A tyrosine on an exposed strand sits at the heart of this site, offering its backbone for strand pairing and its ring for packing. The target is an actinomycete PqqD family chaperone of lasso peptide biosynthesis, and the binder is a 91-residue minibinder. Every structure and effect on binding described here comes from computation, not experiment.

Target sequence: MTVRLPEHVTLVPVPGSEEGDRPAAVLLDGRTGDYWQLNATAHLVLSALLDGASSGEAARALVDAHPEAAGRAQADVDEIVAGLTTAGLIE

Starting binder: MSKKRKRRLRLRSMLDDPNGRKLILSVEVELEEDESAEEFVEKVYEEYEEEIVEKVGEEEAEEILEKYEDEIIKGLLFLAELIKKHVFGNN

Predicted starting complex, target first:
Amino acid sequence: MTVRLPEHVTLVPVPGSEEGDRPAAVLLDGRTGDYWQLNATAHLVLSALLDGASSGEAARALVDAHPEAAGRAQADVDEIVAGLTTAGLIE
Amino acid sequence: MSKKRKRRLRLRSMLDDPNGRKLILSVEVELEEDESAEEFVEKVYEEYEEEIVEKVGEEEAEEILEKYEDEIIKGLLFLAELIKKHVFGNN
């Protein structure tokens, strides 16, 4: 399970986040011209996966940032991956 | 004649509802070249409010908007500037 951005997709973090926190981000689909806004959680998960983390490692990163999410972190990762994959924004 | 450029955009956002499920919003808006970022944010935020209410109902929509208002506004302001540079070539 290796996640990457297609050549036509660009990830741009939104400035103004504090250090240590994962900021929101924008995905630009250069093929369609669509703009996607990701909240901090989705950006955290996507960034981990793009850095080579497994889905389980991304879920642990989410729990590290938000310990109260332990019961749903893996489901959140799965939903984020499925949504971005269906939208054609990751492969 | 004035050559005031416009760009029709599809904007999508991935947010969390109060139960942690992912909400995907999709609105189509026009950005005018001379429109301020604040004007753009105001109209897109209104569109987001309407779509969130439609998807989850007024009570949950208020909860989501109260929780995420600052993040949404920051992201939309950044997106407006990003789109102006990308679409209109302004530096």
């Amino acid at each position: 399970m290796t996640v990457r951005l297609p050549e036509h997709v660009t990830l741009v973090p939104v400035p103004g986040s504090e250090e240590g926190d994962r900021p929101a981000a924008v995905l630009l689909d250069g093929r369609t011209g669509d703009y996607w806004q990701l909240n901090a959680t989705a950006h955290l998960v996507l960034s981990a996966l793009l850095d080579g983390a497994s889905s389980g490692e991304a879920a642990r990163a989410l729990v590290d940032a938000h310990p109260e999410a332990a019961g749903r972190a893996q489901a959140d990762v799965d939903e984020i991956v499925a949504g971005l994959t269906t939208a054609g924004l990751i492969e | 004649m004035s050559k005031k450029r416009k760009r029709r955009l599809r904007l999508r956002s991935m947010l969390d509802d109060p139960n942690g499920r992912k909400l995907i919003l999709s609105v189509e808006v026009e950005l005018e070249e001379d429109e301020s970022a604040e004007e753009f944010v105001e109209k897109v935020y209104e569109e987001y409010e309407e779509e969130i209410v439609e998807k989850v109902g007024e009570e949950e929509a208020e909860e989501i908007l109260e929780k995420y208002e600052d993040e949404i506004i920051k992201g939309l302001l950044f997106l407006a500037e990003l789109i102006k540079k990308h679409v209109f070539g302004n530096n």

The binder's first strand pairs with target Tyr35 and Gln37. Its second strand reaches target Trp36 and the helix bearing Asp76 and Ile80, while its second helix covers target Val12, Val14, Pro15, Val26 and the Tyr35 ring.

The first mutant, D16P, replaces an aspartate in the binder's first strand that hydrogen bonds to target Asn39. Against the starting design, the prediction is worse binding. The mutant cannot be placed on the target with confidence. Proline lacks an amide hydrogen and restricts the backbone, which probably disturbs the strand.

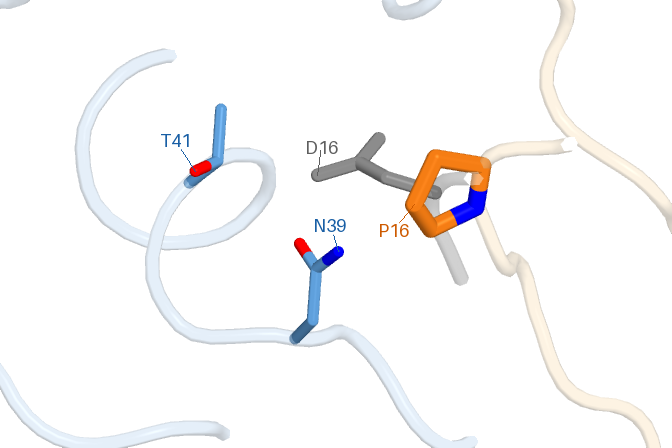
D16P beside target Asn39 and Thr41, with the old side chain gray, the new one orange and target residues blue. Dashes in these pictures mark polar contacts in a single prediction; the description keeps to bonds found in a majority of the models.

M14V changes a first-strand methionine that pairs with the backbone of target Gln37 and rests against target Ile80 and Leu84. Its predicted effect on binding, judged against the starting design, is a reduction. No reliable pose emerges, but valine may be too short to reach those nonpolar residues.

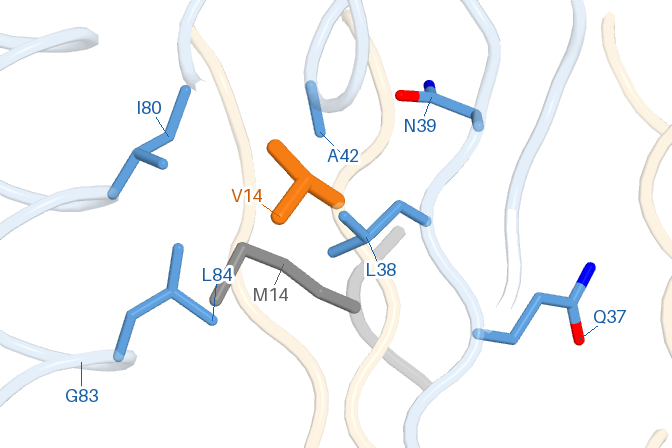
M14V with target Gln37, Leu38, Ile80 and Leu84.

P18M alters a binder loop proline that has no lasting contact with the target. Introduce it and the computed binding hardly shifts, so the starting design stays. Methionine finds no steady partner either, which may explain the indifference, although binder Lys22 loses its salt bridge to target Asp76.

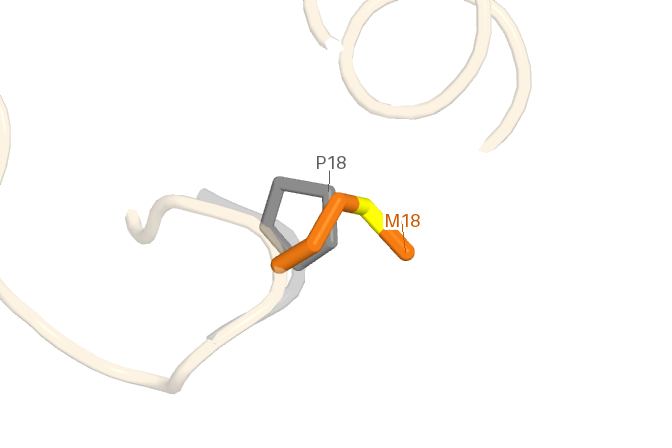
P18M, with no target residue near enough to be drawn.

D16F exchanges the binder aspartate that hydrogen bonds to target Asn39 for an aromatic residue. Following this mutation, the target is predicted to be bound far better than by the starting design. Phe16 holds Asn39 through its backbone and settles among target Thr41, Ala42, Leu62, Asp76 and Ile80. Binder Met14, Leu15 and Pro18 also gain contacts, while Lys22 gives some up. The ring probably fills a largely nonpolar pocket between the target's helices, where a carboxylate near Asp76 is poorly suited. D16F is carried forward.

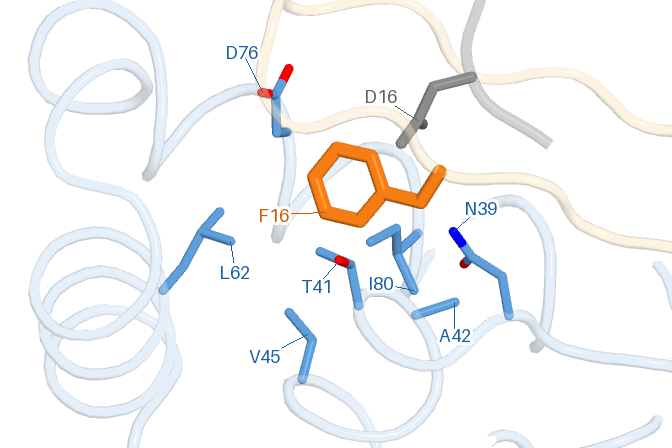
D16F among target Asn39, Thr41, Ala42, Leu62, Asp76 and Ile80.

R12L replaces a first-strand arginine that lies against target Trp36 and makes backbone hydrogen bonds with target Tyr35 and Gln37. With it, the binder is expected to rank far below the best design so far. Leu12 keeps the Gln37 pairing but leaves Tyr35 and Trp36 for target Leu38 and Leu84, and binder Met14 loses its hold on Leu84. This suggests a displaced strand, perhaps because a branched side chain covers the tryptophan less well than arginine with its flat end.

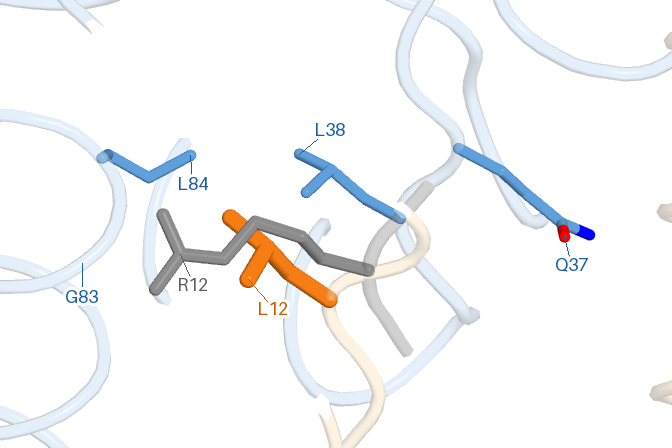
R12L near target Gln37, Leu38 and Leu84, with the old binder laid onto the new pose.

In the binder's second helix, F78A changes a ring that covers target Val12, Val14, Pro15 and Val26. Compared with the best design so far, predicted binding is worse. Of that patch, Ala78 reaches only Val14, so the likely cost is nonpolar surface left uncovered. Binder Lys22 also loses touch with target Asp76.

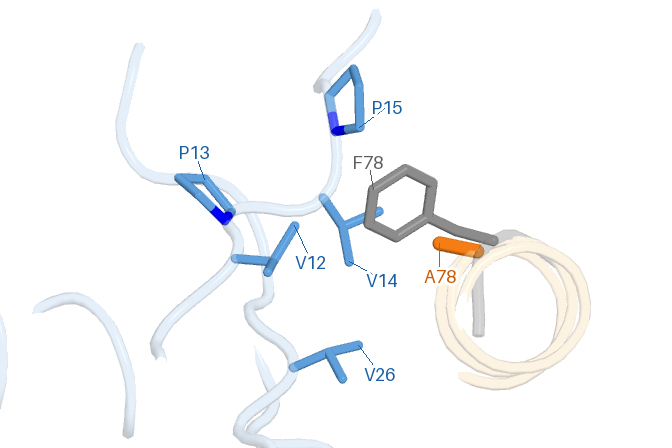
F78A facing target Val12, Val14, Pro15 and Val26.

K74Y, on the same helix, replaces a lysine that hydrogen bonds to the backbone of target Gly16. Its computed effect on binding, relative to the best design so far, is about neutral, and it is not kept. Tyr74 lies along target Val14, Gly16 and Ser17 and hydrogen bonds to the backbone of Pro15. Packing on this loop may be worth little, or may be offset by binder Met14 losing target Ile80.

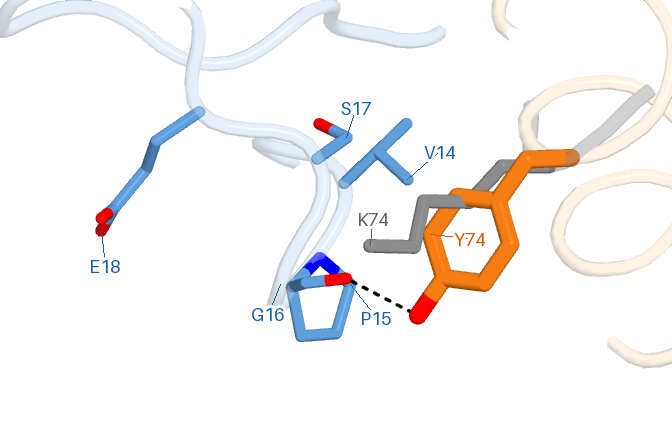
K74Y along the target loop from Val14 to Glu18.

I72L changes a second-helix residue whose link to the target is a backbone hydrogen bond to Gln37. Make this swap and the prediction is improved binding. Leu72 keeps the same bond, while binder Met14 gains target Gly83 and binder Leu15 loses its packing against target Asn39. These contacts do not explain the gain, though leucine's greater preference for helices may contribute. I72L is kept alongside D16F.

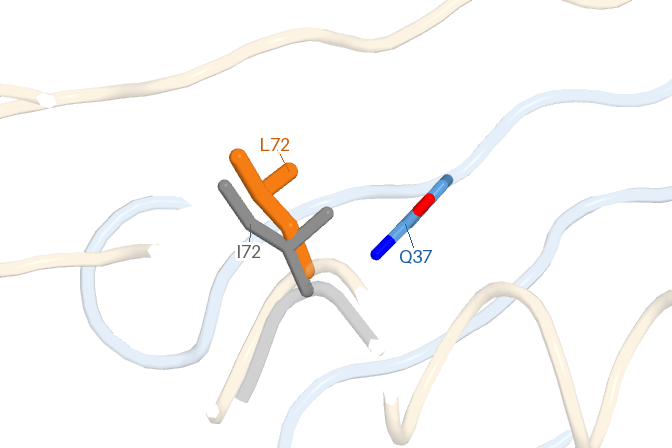
I72L next to target Gln37.

L11F puts a ring in place of the first-strand leucine that leans on target Tyr35. After this change, the target is expected to be bound less well than by the best design so far. Phe11 still meets Tyr35, but neighbouring binder Arg10 loses its salt bridge to target Asp34. The larger side chain may fit only by nudging the strand.

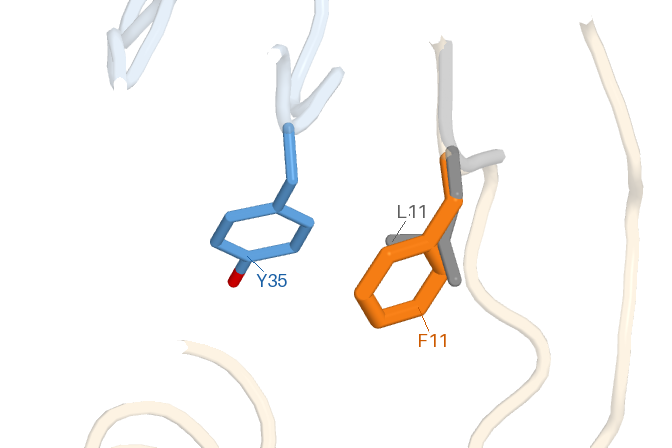
L11F beside target Tyr35.

F16P replaces the binder phenylalanine that bonds through its backbone to target Asn39 and occupies the pocket by target Leu62 and Ile80. With proline here, predicted binding falls far below that of the best design so far. As with D16P, there is no dependable pose. The mutant probably pays both for a constrained backbone and for an emptied pocket.

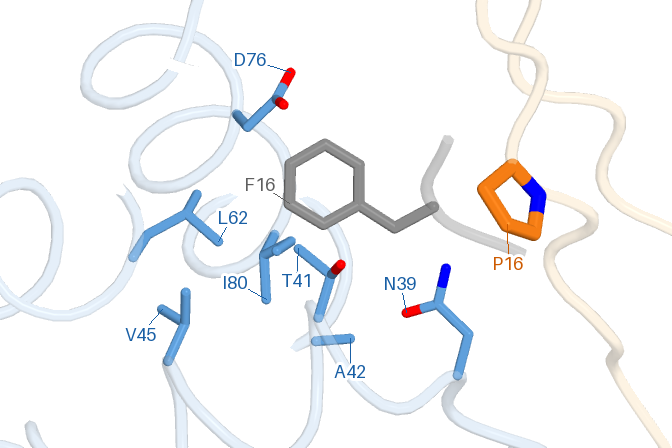
F16P with target Asn39, Ala42, Leu62 and Ile80.

S13D changes a first-strand serine that only grazes target Trp36 and Gln37. Set against the best design so far, the computed result is far worse. Asp13 packs against Gln37 and hydrogen bonds to it, and the binder's backbone bond to that glutamine moves from Leu72 to Leu76. Partly burying a charge, or redirecting Gln37, may cost more than the new bond returns.

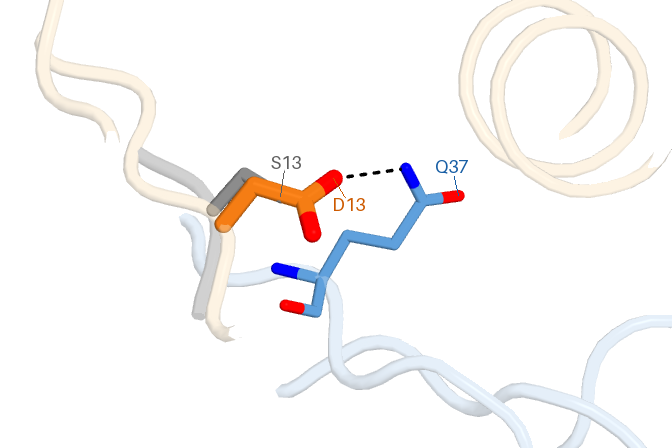
S13D beside target Gln37.

L11A puts a methyl side chain where binder Leu11 rests on target Tyr35. The modelled effect on binding, judged against the best design so far, is a large reduction. Ala11 scarcely reaches the tyrosine, and binder Phe78 loses target Val26. Taken with L11F, this suggests a space sized for leucine, which alanine underfills and phenylalanine crowds.

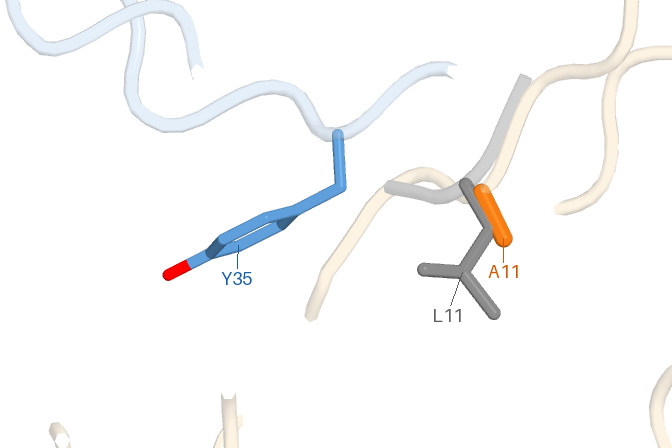
L11A next to target Tyr35.

F16N substitutes an amide for the binder ring lying among target Thr41, Ala42, Leu62, Asp76 and Ile80. Introduce it and predicted binding declines sharply from the best design so far. Asn16 retains the backbone bond to target Asn39 and still touches Thr41, Ala42 and Ile80, but misses Leu62 and Asp76. Phenylalanine's advantage therefore seems to come from filling the pocket with nonpolar bulk.

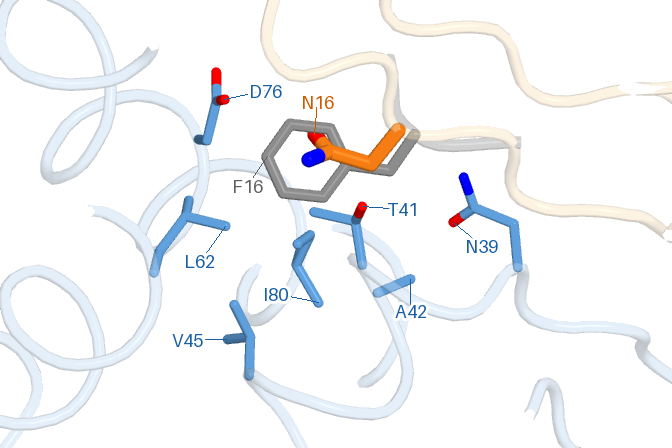
F16N among target Asn39, Thr41, Ala42, Leu62, Asp76 and Ile80.

L15Y alters a first-strand leucine that just brushes target Asn39. Following this mutation, the target is predicted to be held more weakly than by the best design so far. Tyr15 makes equally little contact, and binder Arg10 loses its salt bridge to target Asp34. Nothing at the mutated position itself explains the decline.

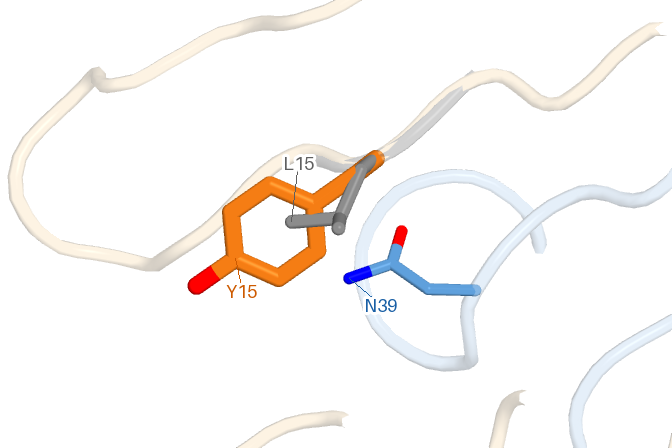
L15Y near target Asn39.

R12F gives an aromatic side chain to the binder position that lies on target Trp36 and pairs with target Tyr35 and Gln37. With it, the binder is predicted to rank above the best design so far. Phe12 preserves the pairing and the Trp36 contact and adds packing against target Asp34, while binder Phe16 now reaches target Val45. Given the leucine result, a flat group over the tryptophan seems to matter more than hydrophobicity alone. R12F is carried forward with D16F and I72L.

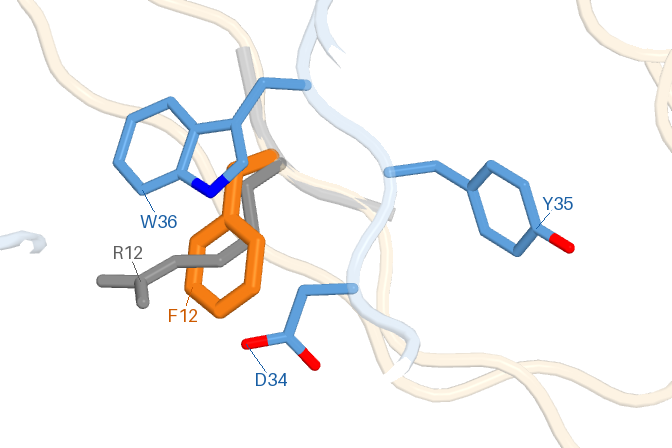
R12F with target Asp34, Tyr35 and Trp36.

E71V replaces a second-helix glutamate that touches target Ala24, Asn39 and Ala40 and hydrogen bonds to the Ala40 backbone. Against the best design so far, the prediction is far worse binding. Val71 only skims target Ala24 and Gln37, and binder Leu72 loses its bond to Gln37. Ala40 begins a target helix, where free backbone amides welcome a carboxylate, so glutamate probably supplies a cap that valine cannot.

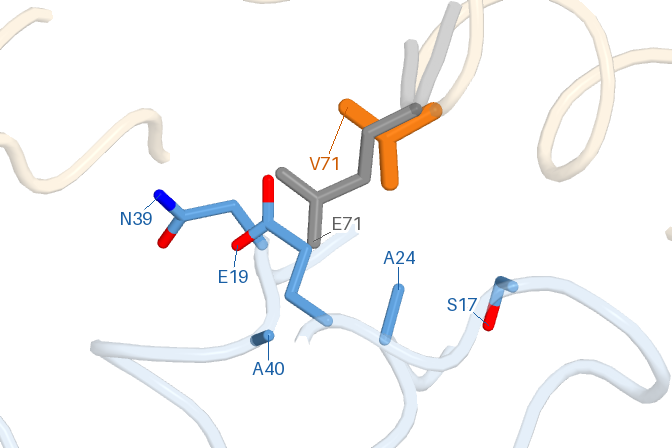
E71V near target Ala24, Asn39 and Ala40.

F78Q places a polar side chain where the binder's ring covers target Val12, Val14, Pro15 and Val26. Its expected effect, relative to the best design so far, is a large loss of binding. Like alanine, glutamine keeps only Val14, and new polar contacts elsewhere, including a salt bridge from binder Lys22 to target Glu79, do not compensate. Both substitutions point to a patch that needs broad nonpolar cover.

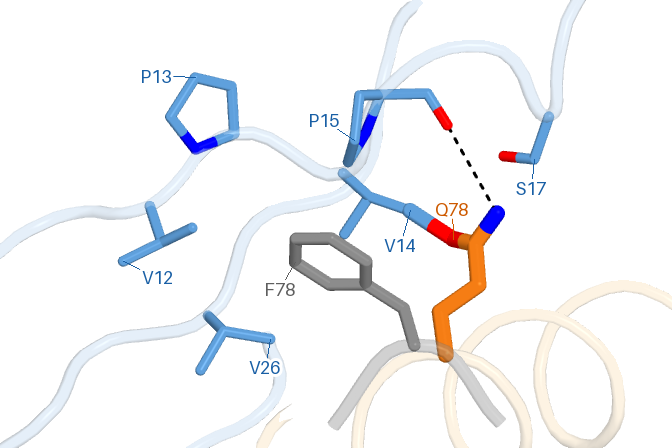
F78Q facing target Val12, Val14, Pro15 and Val26.

G75L adds a side chain where the binder's second helix passes lightly over target Val14, Val26 and Gln37. Put leucine here and computed binding drops far below that of the best design so far. Leu75 presses on target Ala24 and Gln37, binder Tyr48 and Leu79 also engage Gln37, and binder Phe16 loses target Val45. Glycine probably permits a close approach of the helix, which added bulk disturbs despite the new contacts.

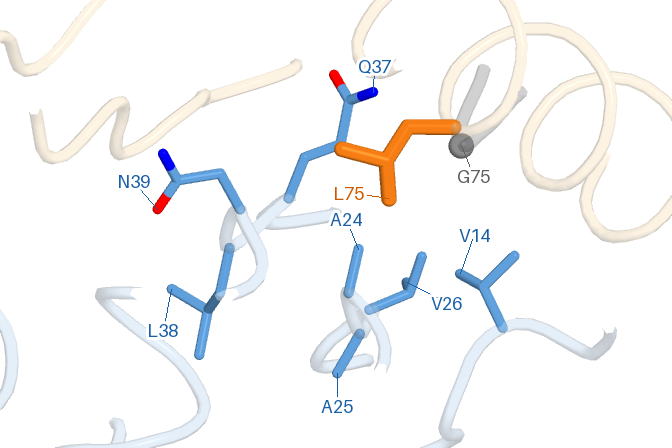
G75L among target Val14, Ala24, Val26 and Gln37.

L15A shortens the first-strand leucine that has only glancing contact with target Asn39. After this mutation, the target is expected to be bound far less well than by the best design so far. Ala15 sits against Asn39 and binder Phe16 loses target Val45, which hardly accounts for so large a drop. Since tyrosine also fares worse, leucine may support the binder's own fold.

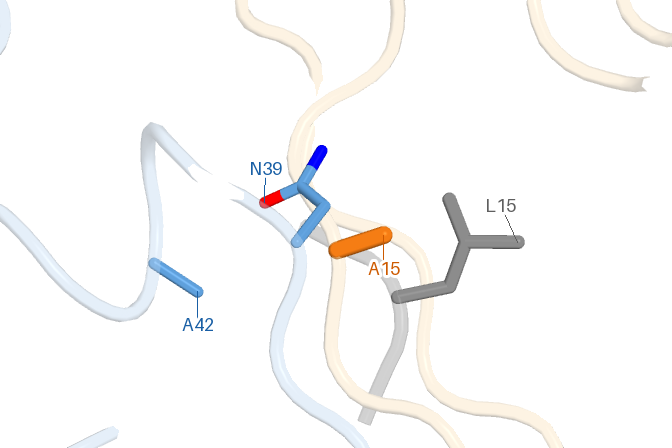
L15A beside target Asn39 and Ala42.

The best design overall carries D16F, I72L and R12F. It is predicted to bind far better than the starting design, and its interface is modelled with confidence.

Final binder: MSKKRKRRLRLFSMLFDPNGRKLILSVEVELEEDESAEEFVEKVYEEYEEEIVEKVGEEEAEEILEKYEDELIKGLLFLAELIKKHVFGNN

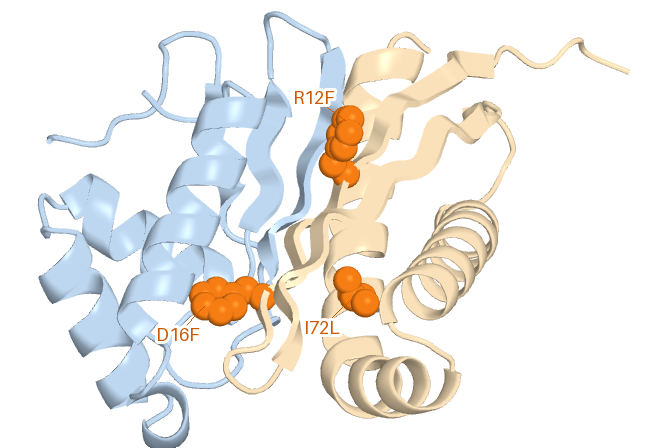
The final complex, with the target pale blue, the binder pale orange and the side chains changed by R12F, D16F and I72L as orange spheres.

The predictions favor a binder that pairs a strand with target Tyr35, Gln37 and Asn39 and covers the nonpolar surfaces on both sides. The largest gain comes from phenylalanine at binder position 16, in the pocket lined by target Ala42, Val45, Leu62 and Ile80. Along the same binder strand, they favor the reach of methionine at 14 toward target Ile80 and Leu84, a flat side chain at 12 over target Trp36, and leucine at 11 against target Tyr35. On the binder's helix, they favor phenylalanine at 78 over the target's valine-rich patch, glutamate at 71 for the backbone of target Ala40, and glycine at 75. Leucine is also preferred at binder positions 15 and 72, for reasons the contacts leave open.

The predictions argue against proline or small polar residues at binder position 16, aspartate at 13, leucine at 12 or 75, aromatic replacements at 11 or 15, and smaller side chains at 11, 14, 15, 71 or 78. Added contacts alone are a poor guide: those along the target loop around Gly16 bring no computed benefit, and those that rearrange the surroundings of target Gln37 accompany large predicted losses.